Binder design against pyridoxamine 5'-phosphate oxidase

The target is pyridoxamine 5'-phosphate oxidase from Pseudomonadota.

Target sequence: MKDSAHQLPLLSGSAFSVSQAEDYLRDSVIPLRLACNDRGGFPLVAAHWYYYDQGYLWCVLHGESRVAQRLAEDGRCAFEIAGDKPPYLGVRGQGDAALLEGQAGPLLEKLLDRYLGRRDTRLGQWLLGRKDQELVLRIQPRWVTTWDYRQRMAG

Starting binder: SDEAEKIRRLLRELLTDEGSDAEKIMKELVKAIKDFGFTGDGGLFEGLDLVFDDDDDDDDDEESAMGDVSDFAMNEVWRLKQQ

Backbone model:
Amino acid sequence: MKDSAHQLPLLSGSAFSVSQAEDYLRDSVIPLRLACNDRGGFPLVAAHWYYYDQGYLWCVLHGESRVAQRLAEDGRCAFEIAGDKPPYLGVRGQGDAALLEGQAGPLLEKLLDRYLGRRDTRLGQWLLGRKDQELVLRIQPRWVTTWDYRQRMAG
Amino acid sequence: SDEAEKIRRLLRELLTDEGSDAEKIMKELVKAIKDFGFTGDGGLFEGLDLVFDDDDDDDDDEESAMGDVSDFAMNEVWRLKQQ
Repeated sequence: MKDSAHQLPLLSGSAFSVSQAEDYLRDSVIPLRLACNDRGGFPLVAAHWYYYDQGYLWCVLHGESRVAQRLAEDGRCAFEIAGDKPPYLGVRGQGDAALLEGQAGPLLEKLLDRYLGRRDTRLGQWLLGRKDQELVLRIQPRWVTTWDYRQRMAG
Repeated sequence: SDEAEKIRRLLRELLTDEGSDAEKIMKELVKAIKDFGFTGDGGLFEGLDLVFDDDDDDDDDEESAMGDVSDFAMNEVWRLKQQ
């Protein structure tokens, strides 16, 4: 039974069920690759740490970064979460980004715990000490698909 | 290259809780990345500056570079931790 207002919009034919896709997003600590619209009609692509919660992908990014500037002008984006090497499986989609002021501190703490396992590194000190310069990036997926070639690539 | 090893050393320092303060490490990292692109090995900033020259955003360029490097460091220290 669904208990969320925002269900992951998984396309038919996807390799994962919705539950499997959500488990992958919760359990994977692979950075999300985000594509946004840049000036001149070219895409800009960069990697970001993400946290998945109830149909949304949550990131932080520096408010003065080029990605933040472009998403403020055009929130349409694409994303992919997949490892850099075999096995070949992952999640991708398109969505709408919103940049939210405030509340970056708690999300930064979650991301530091998730990706580094600790908050007290120099990077953690930098990010948390400058949390007022970080924006919360919320990605609302319009559609998501998954692939899983583990069995075919294993043979 | 010596530039790549400097960037890697600075990224490893970001994973510790000792030594120089984080702001100093980040400033050195920005400089090292700019120097790395100058040597022709590739650059985080190459090409984007040419696109923006007509927009006259000079004061924003340094803060944007720090922002770009901050986001880059998040991903790259994670990659180093995986090794």

Every structure and change in binding described here is a computed prediction, not a measurement.

1. The first mutant of the starting binder, the initial baseline, carries S20E, A22P and M74K. Ser20 hydrogen-bonds through its backbone to the target's Arg122, Ala22 rests on target Arg122 and Trp126, and Met74 lies against target Trp49, Val60 and Leu127. The mutant is expected to be a weaker binder. Lys74 gains a salt bridge to target Glu134 but loses Val60 and a backbone bond to Trp49. Binder Leu14 also loses its backbone bonds to target Arg122 and Leu123, which may outweigh the new bridge.

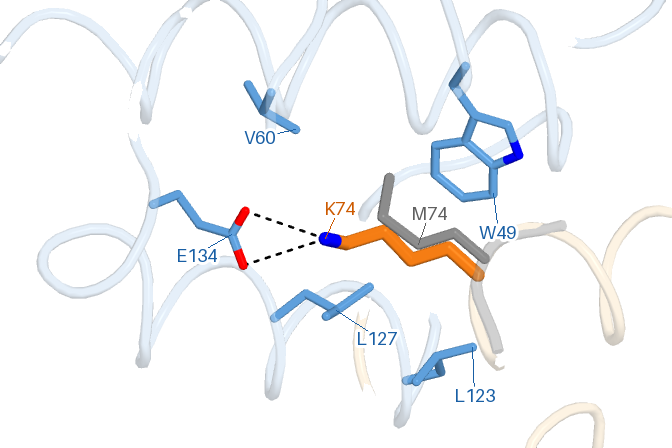
M74K, with the old side chain in gray, the new one in orange, and target Trp49, Val60, Leu123, Leu127 and Glu134 in blue. These views use one predicted model apiece and draw its polar contacts as dashes; some don't hold up in repeat predictions, and the text doesn't count them.

2. Next come D17G, A22P and S64A. Asp17 forms a salt bridge with target Arg118 but sits near the like-charged Asp120, and Ser64 hydrogen-bonds to target Glu64 and Arg66. Expected binding is about unchanged, and the baseline stays. Gly17 and Ala64 give up those polar contacts, while Pro22 adds target Gln125. Removing a repulsion may offset the losses.

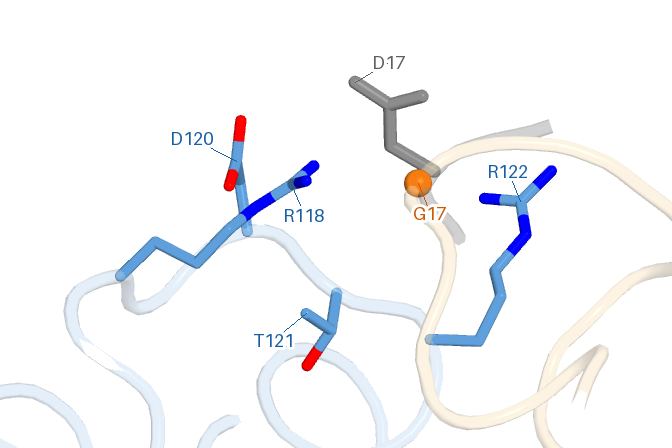
D17G with target Arg118, Asp120, Thr121 and Arg122.

3. A22P is paired with D68N, where Asp68 in helix 3 holds target Arg66 by a salt bridge and a hydrogen bond to its backbone. The pair is expected to help and becomes the baseline. Asn68 keeps only the hydrogen bond, Pro22 keeps alanine's partners, and binder Glu23 gains a bond to target Trp126. Proline may steady the start of helix 2, though neither replacement is isolated.

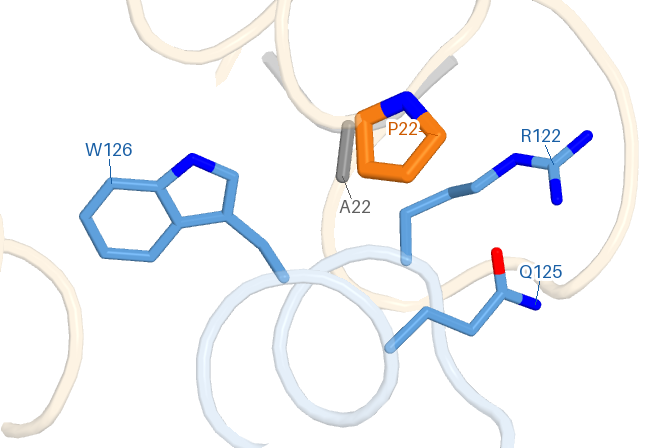
A22P with target Arg122, Gln125 and Trp126.

4. L14I and K81R alter Leu14 in helix 1, which meets target Arg122 and Leu123 through both packing and backbone bonds, and Lys81, which leans on target Leu116. A much weaker binder is expected, with no reliable placement on the target. Isoleucine branches close to the backbone and might disturb those bonds, but Arg81 could also contribute.

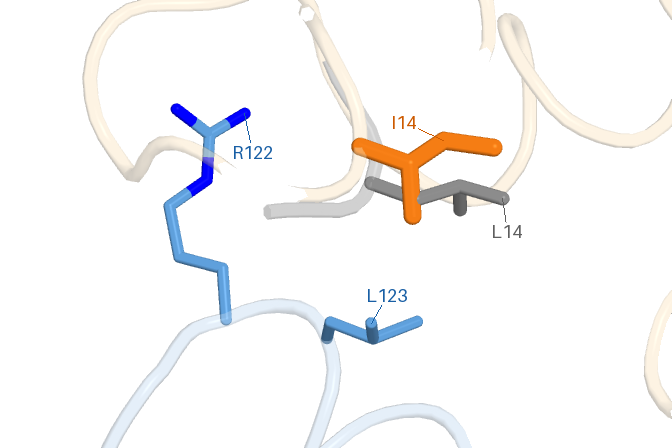
L14I with target Arg122 and Leu123.

5. This mutant combines E13D, L14V and E23Q. Glu13 grazes target Arg122 beside Leu14's backbone bonds, and Glu23 hydrogen-bonds to target Trp126. The set is expected to hurt badly, and the binder's position becomes uncertain. Valine may be too short to reproduce leucine's fit.

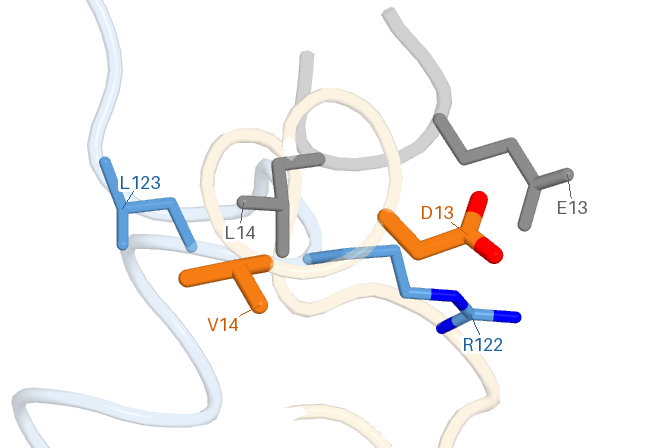
L14V and E13D, overlaid on the earlier design's pose, with target Arg122 and Leu123.

6. L14E, N68D and D71Y change the leucine against target Leu123, the asparagine bonded to target Arg66, and an aspartate that contacts target His48 and Ser65. The mutant is expected to bind far more weakly and has no trustworthy docked structure. The starting binder accommodates Asp68, so a charge beside Leu123 or the bulk of Tyr71 is the likelier cause.

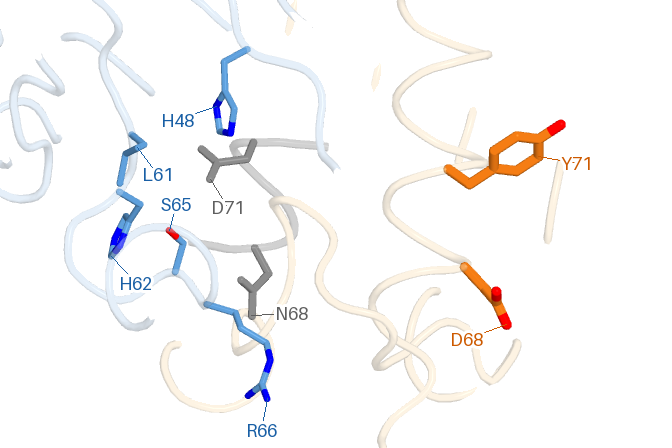
D71Y and N68D, overlaid on the earlier design's pose, with target His48, Leu61, His62, Ser65 and Arg66.

7. The replacements are P22R, I25L and A73V. In helix 2, Pro22 and Ile25 flank target Arg122, while Ala73 in helix 3 brushes target Leu123. They are expected to hurt greatly, leaving the binding mode unresolved. Arg22 would bring a positive charge near the target's arginine, which is one plausible reason.

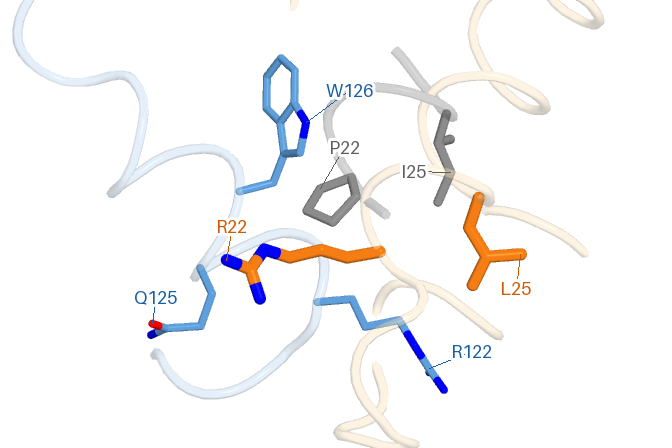
P22R and I25L with target Arg122, Gln125 and Trp126.

8. S20N, A73M and M74F replace the serine bonded to target Arg122, the alanine near target Leu123, and the methionine against target Trp49 and Leu127. A much weaker binder is expected. Yet Asn20 keeps the backbone bond, Met73 still just reaches Leu123, and Phe74 adds Leu123 to methionine's partners. The contacts do not explain the drop.

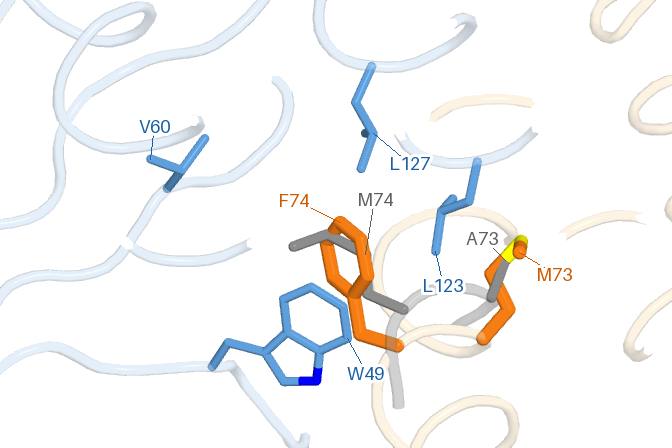
M74F and A73M with target Trp49, Val60, Leu123 and Leu127.

9. L14D, L15H and W78T come together. Leu14 and Leu15 cover target Leu123 and Leu116, and Trp78 sits among target Val29, Ile30, Pro31, Trp49 and Tyr115. The changes are expected to hurt severely, and no dependable complex emerges. Each trades a large hydrophobic side chain for a more polar one, probably stripping away nonpolar packing.

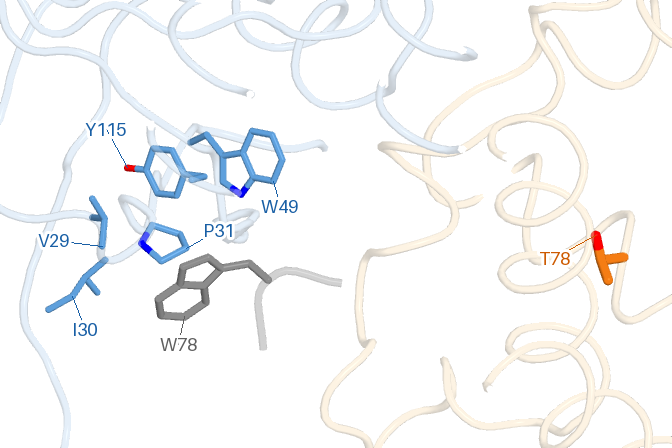
W78T, overlaid on the earlier design's pose, with target Val29, Ile30, Pro31, Trp49 and Tyr115.

10. D53S and D59L alter loop aspartates with no lasting target contact, and M74K alters the methionine against target Trp49 and Leu127. This mutant is expected to be a stronger binder and becomes the baseline. Lys74 keeps that packing and the backbone bond to Trp49, and adds a salt bridge to target Glu134. Ser53 skims target Arg66, and Leu59 stays clear. Elsewhere, binder Glu23 and Glu46 pair with target Arg130 and Arg33. Lysine's greasy stem and charged tip seem to suit the site, but mutant 1 shows that its benefit is not assured.

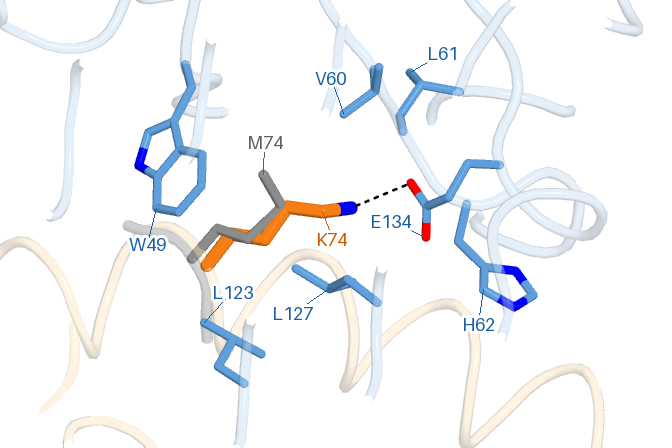
M74K with target Trp49, Val60, Leu61, His62, Leu123, Leu127 and Glu134.

11. Here the replacements are P22G, S70K and A73V. Pro22 touches target Arg122, Gln125 and Trp126, Ser70 fits against target His62 and Trp126, and Ala73 lies near target Leu123. Far weaker binding is expected, without a credible bound arrangement. Glycine may loosen helix 2, and the larger residues may crowd helix 3 against the target.

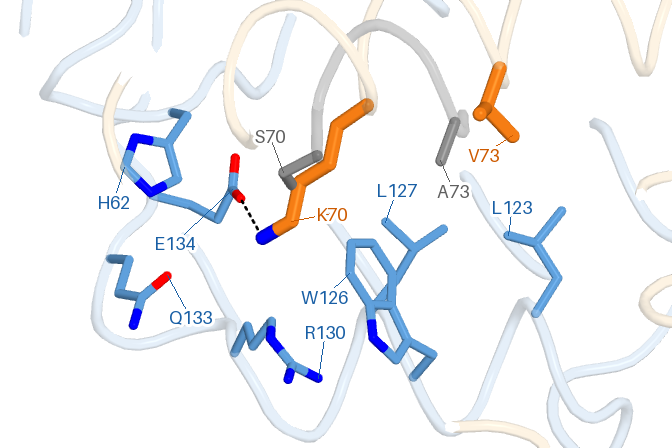
S70K and A73V with target His62, Leu123, Trp126, Leu127, Arg130, Gln133 and Glu134.

12. L14F, E46L and E63M affect Leu14 at target Arg122 and Leu123, Glu46 in its salt bridge to target Arg33, and Glu63 at the fringe of target His62 and Glu64. The mutant is expected to be a much weaker binder and cannot be placed with confidence. Leu46 cannot form the bridge, and position 14 may need leucine's particular shape, although it never changes alone.

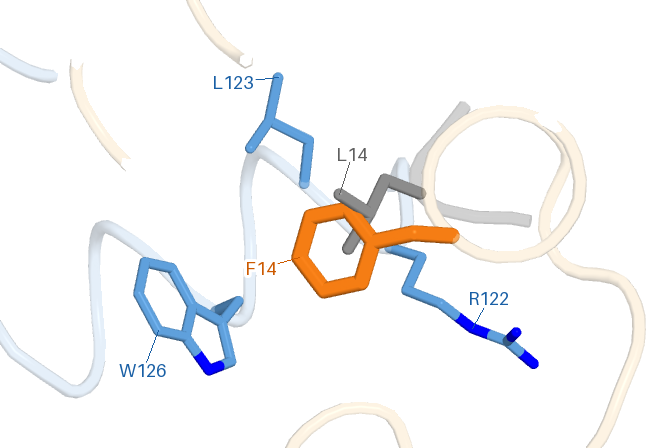
L14F with target Arg122, Leu123 and Trp126.

13. D60N and S64A change a loop aspartate with no persistent target contact and a serine that only grazes target Glu64. They are expected to hurt considerably. The new residues make much the same contacts, but binder Glu46 loses target Arg33, Leu50 loses target Leu44, and Pro22 loses target Gln125. S64A is also in the neutral mutant 2, so the cause is unclear, though the loop may shift.

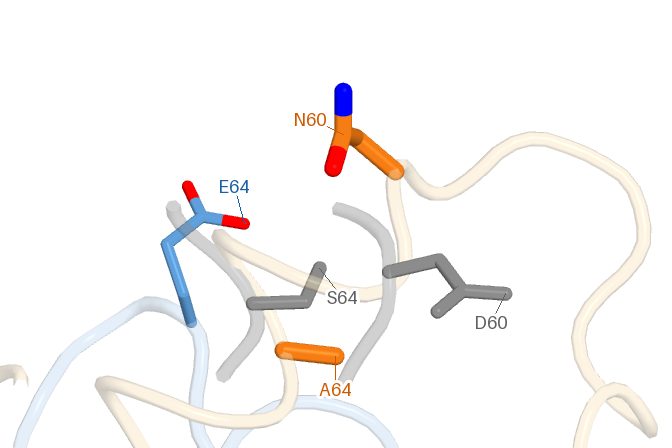
S64A and D60N with target Glu64.

14. This mutant has P22S, S53M and K74R. Pro22 rests on target Arg122, Gln125 and Trp126, Ser53 is near target Arg66, and Lys74 spans target Trp49, Leu127 and Glu134. It is expected to be a weaker binder. Met53 gains packing against target Leu44 and Arg66, and Arg74 keeps the salt bridge but swaps the Trp49 hydrogen bond for one to target Val60. Ser22 loses Gln125, and binder Gly19 and Ile25 release target Arg122, which may cost more than is gained.

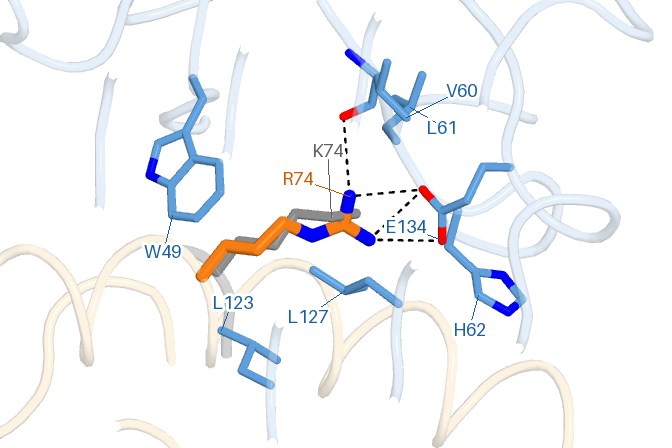
K74R with target Trp49, Val60, Leu61, His62, Leu123, Leu127 and Glu134.

15. L15I and I25Q replace Leu15, lightly touching target Leu116, Arg118 and Thr121, and Ile25, pressed against target Arg122. The pair is expected to hurt heavily, with no well-defined complex. Both hydrophobic residues may help shape the binder segment that surrounds Arg122.

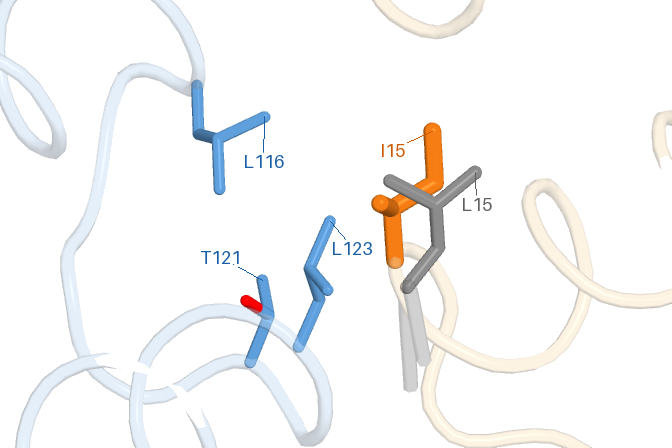
L15I with target Leu116, Thr121 and Leu123.

16. E63D, D71E and N75V all fall in helix 3. Glu63 skims target His62 and Glu64, Asp71 contacts target Leu61, His62 and Ser65, and Asn75 brushes target Pro31, Ala47 and Trp49. A stronger binder is expected, and it becomes the baseline. Asp63 settles against Glu64, and Val75 against Ala47. Glu71 keeps Leu61 and His62, loses Ser65, and remains near the like-charged target Glu134. Valine plausibly suits the nonpolar patch, but the credit cannot be divided.

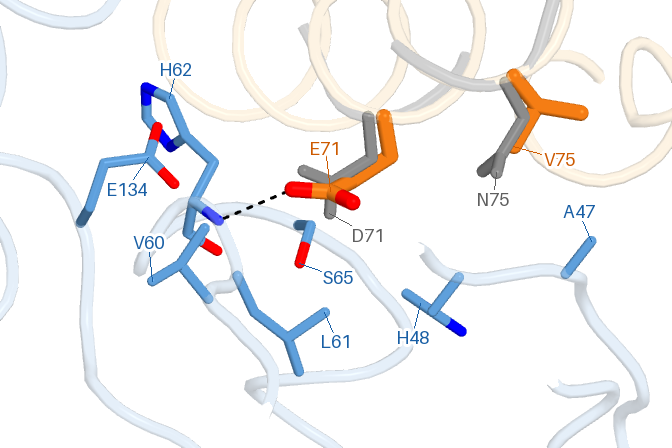
D71E and N75V with target Ala47, His48, Val60, Leu61, His62, Ser65 and Glu134.

17. L50Q, D60N and D63E change Leu50, which lies on target Leu44 and Ala46, Asp60, which has no regular partner, and Asp63, next to target Glu64. The mutant is expected to be a weaker binder. Gln50 makes only glancing contacts, and the longer Glu63 brings its charge close to Glu64. Lost hydrophobic packing and added repulsion could both contribute.

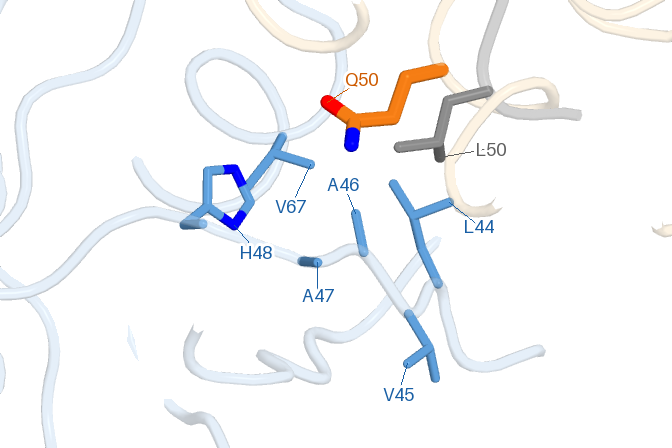
L50Q with target Leu44, Val45, Ala46, Ala47, His48 and Val67.

Mutant 16 is the best design overall, carrying A22P, D53S, D59L, E63D, D68N, D71E, M74K and N75V. It is expected to be a much stronger binder than the start, with a confidently predicted interface.

Final binder: SDEAEKIRRLLRELLTDEGSDPEKIMKELVKAIKDFGFTGDGGLFEGLDLVFSDDDDDLDDEDSAMGNVSEFAKVEVWRLKQQ

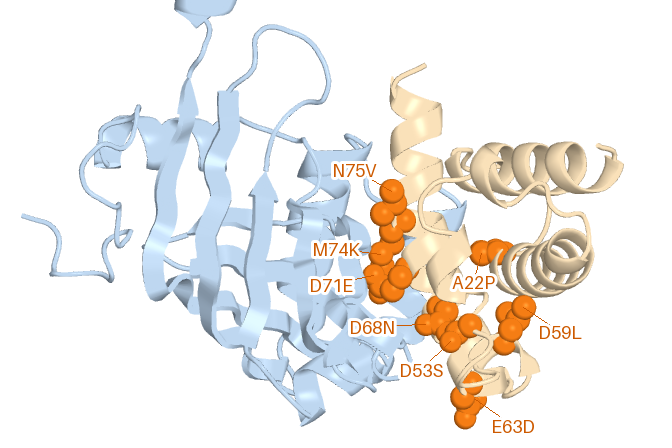
The final complex, with the target in pale blue, the binder in pale orange, and side chains that differ from the start as orange spheres.

The predictions favor a binder that surrounds target Arg122 with backbone hydrogen bonds from Leu14 and the following loop, while Pro22, Ile25 and Met26 cover target Arg122 and Trp126. Along helix 3, they favor a small residue at 70, lysine at 74 reaching past target Trp49 and Leu127 to Glu134, valine at 75 against target Ala47, and tryptophan at 78 against target Pro31, Trp49 and Tyr115. Binder Asn68 bonds to the target's Arg66 backbone, and the long loop contributes hydrophobic Leu50 and acidic Glu46 and Asp56, the latter two facing target Arg33 and Arg39.

The predictions disfavor mutants that replace Leu14 or Leu15, remove Pro22 or Ile25, enlarge Ala73, neutralize Asp60 or put polar residues on the hydrophobic patches. These preferences come from combined replacements, so each is an inference about its position.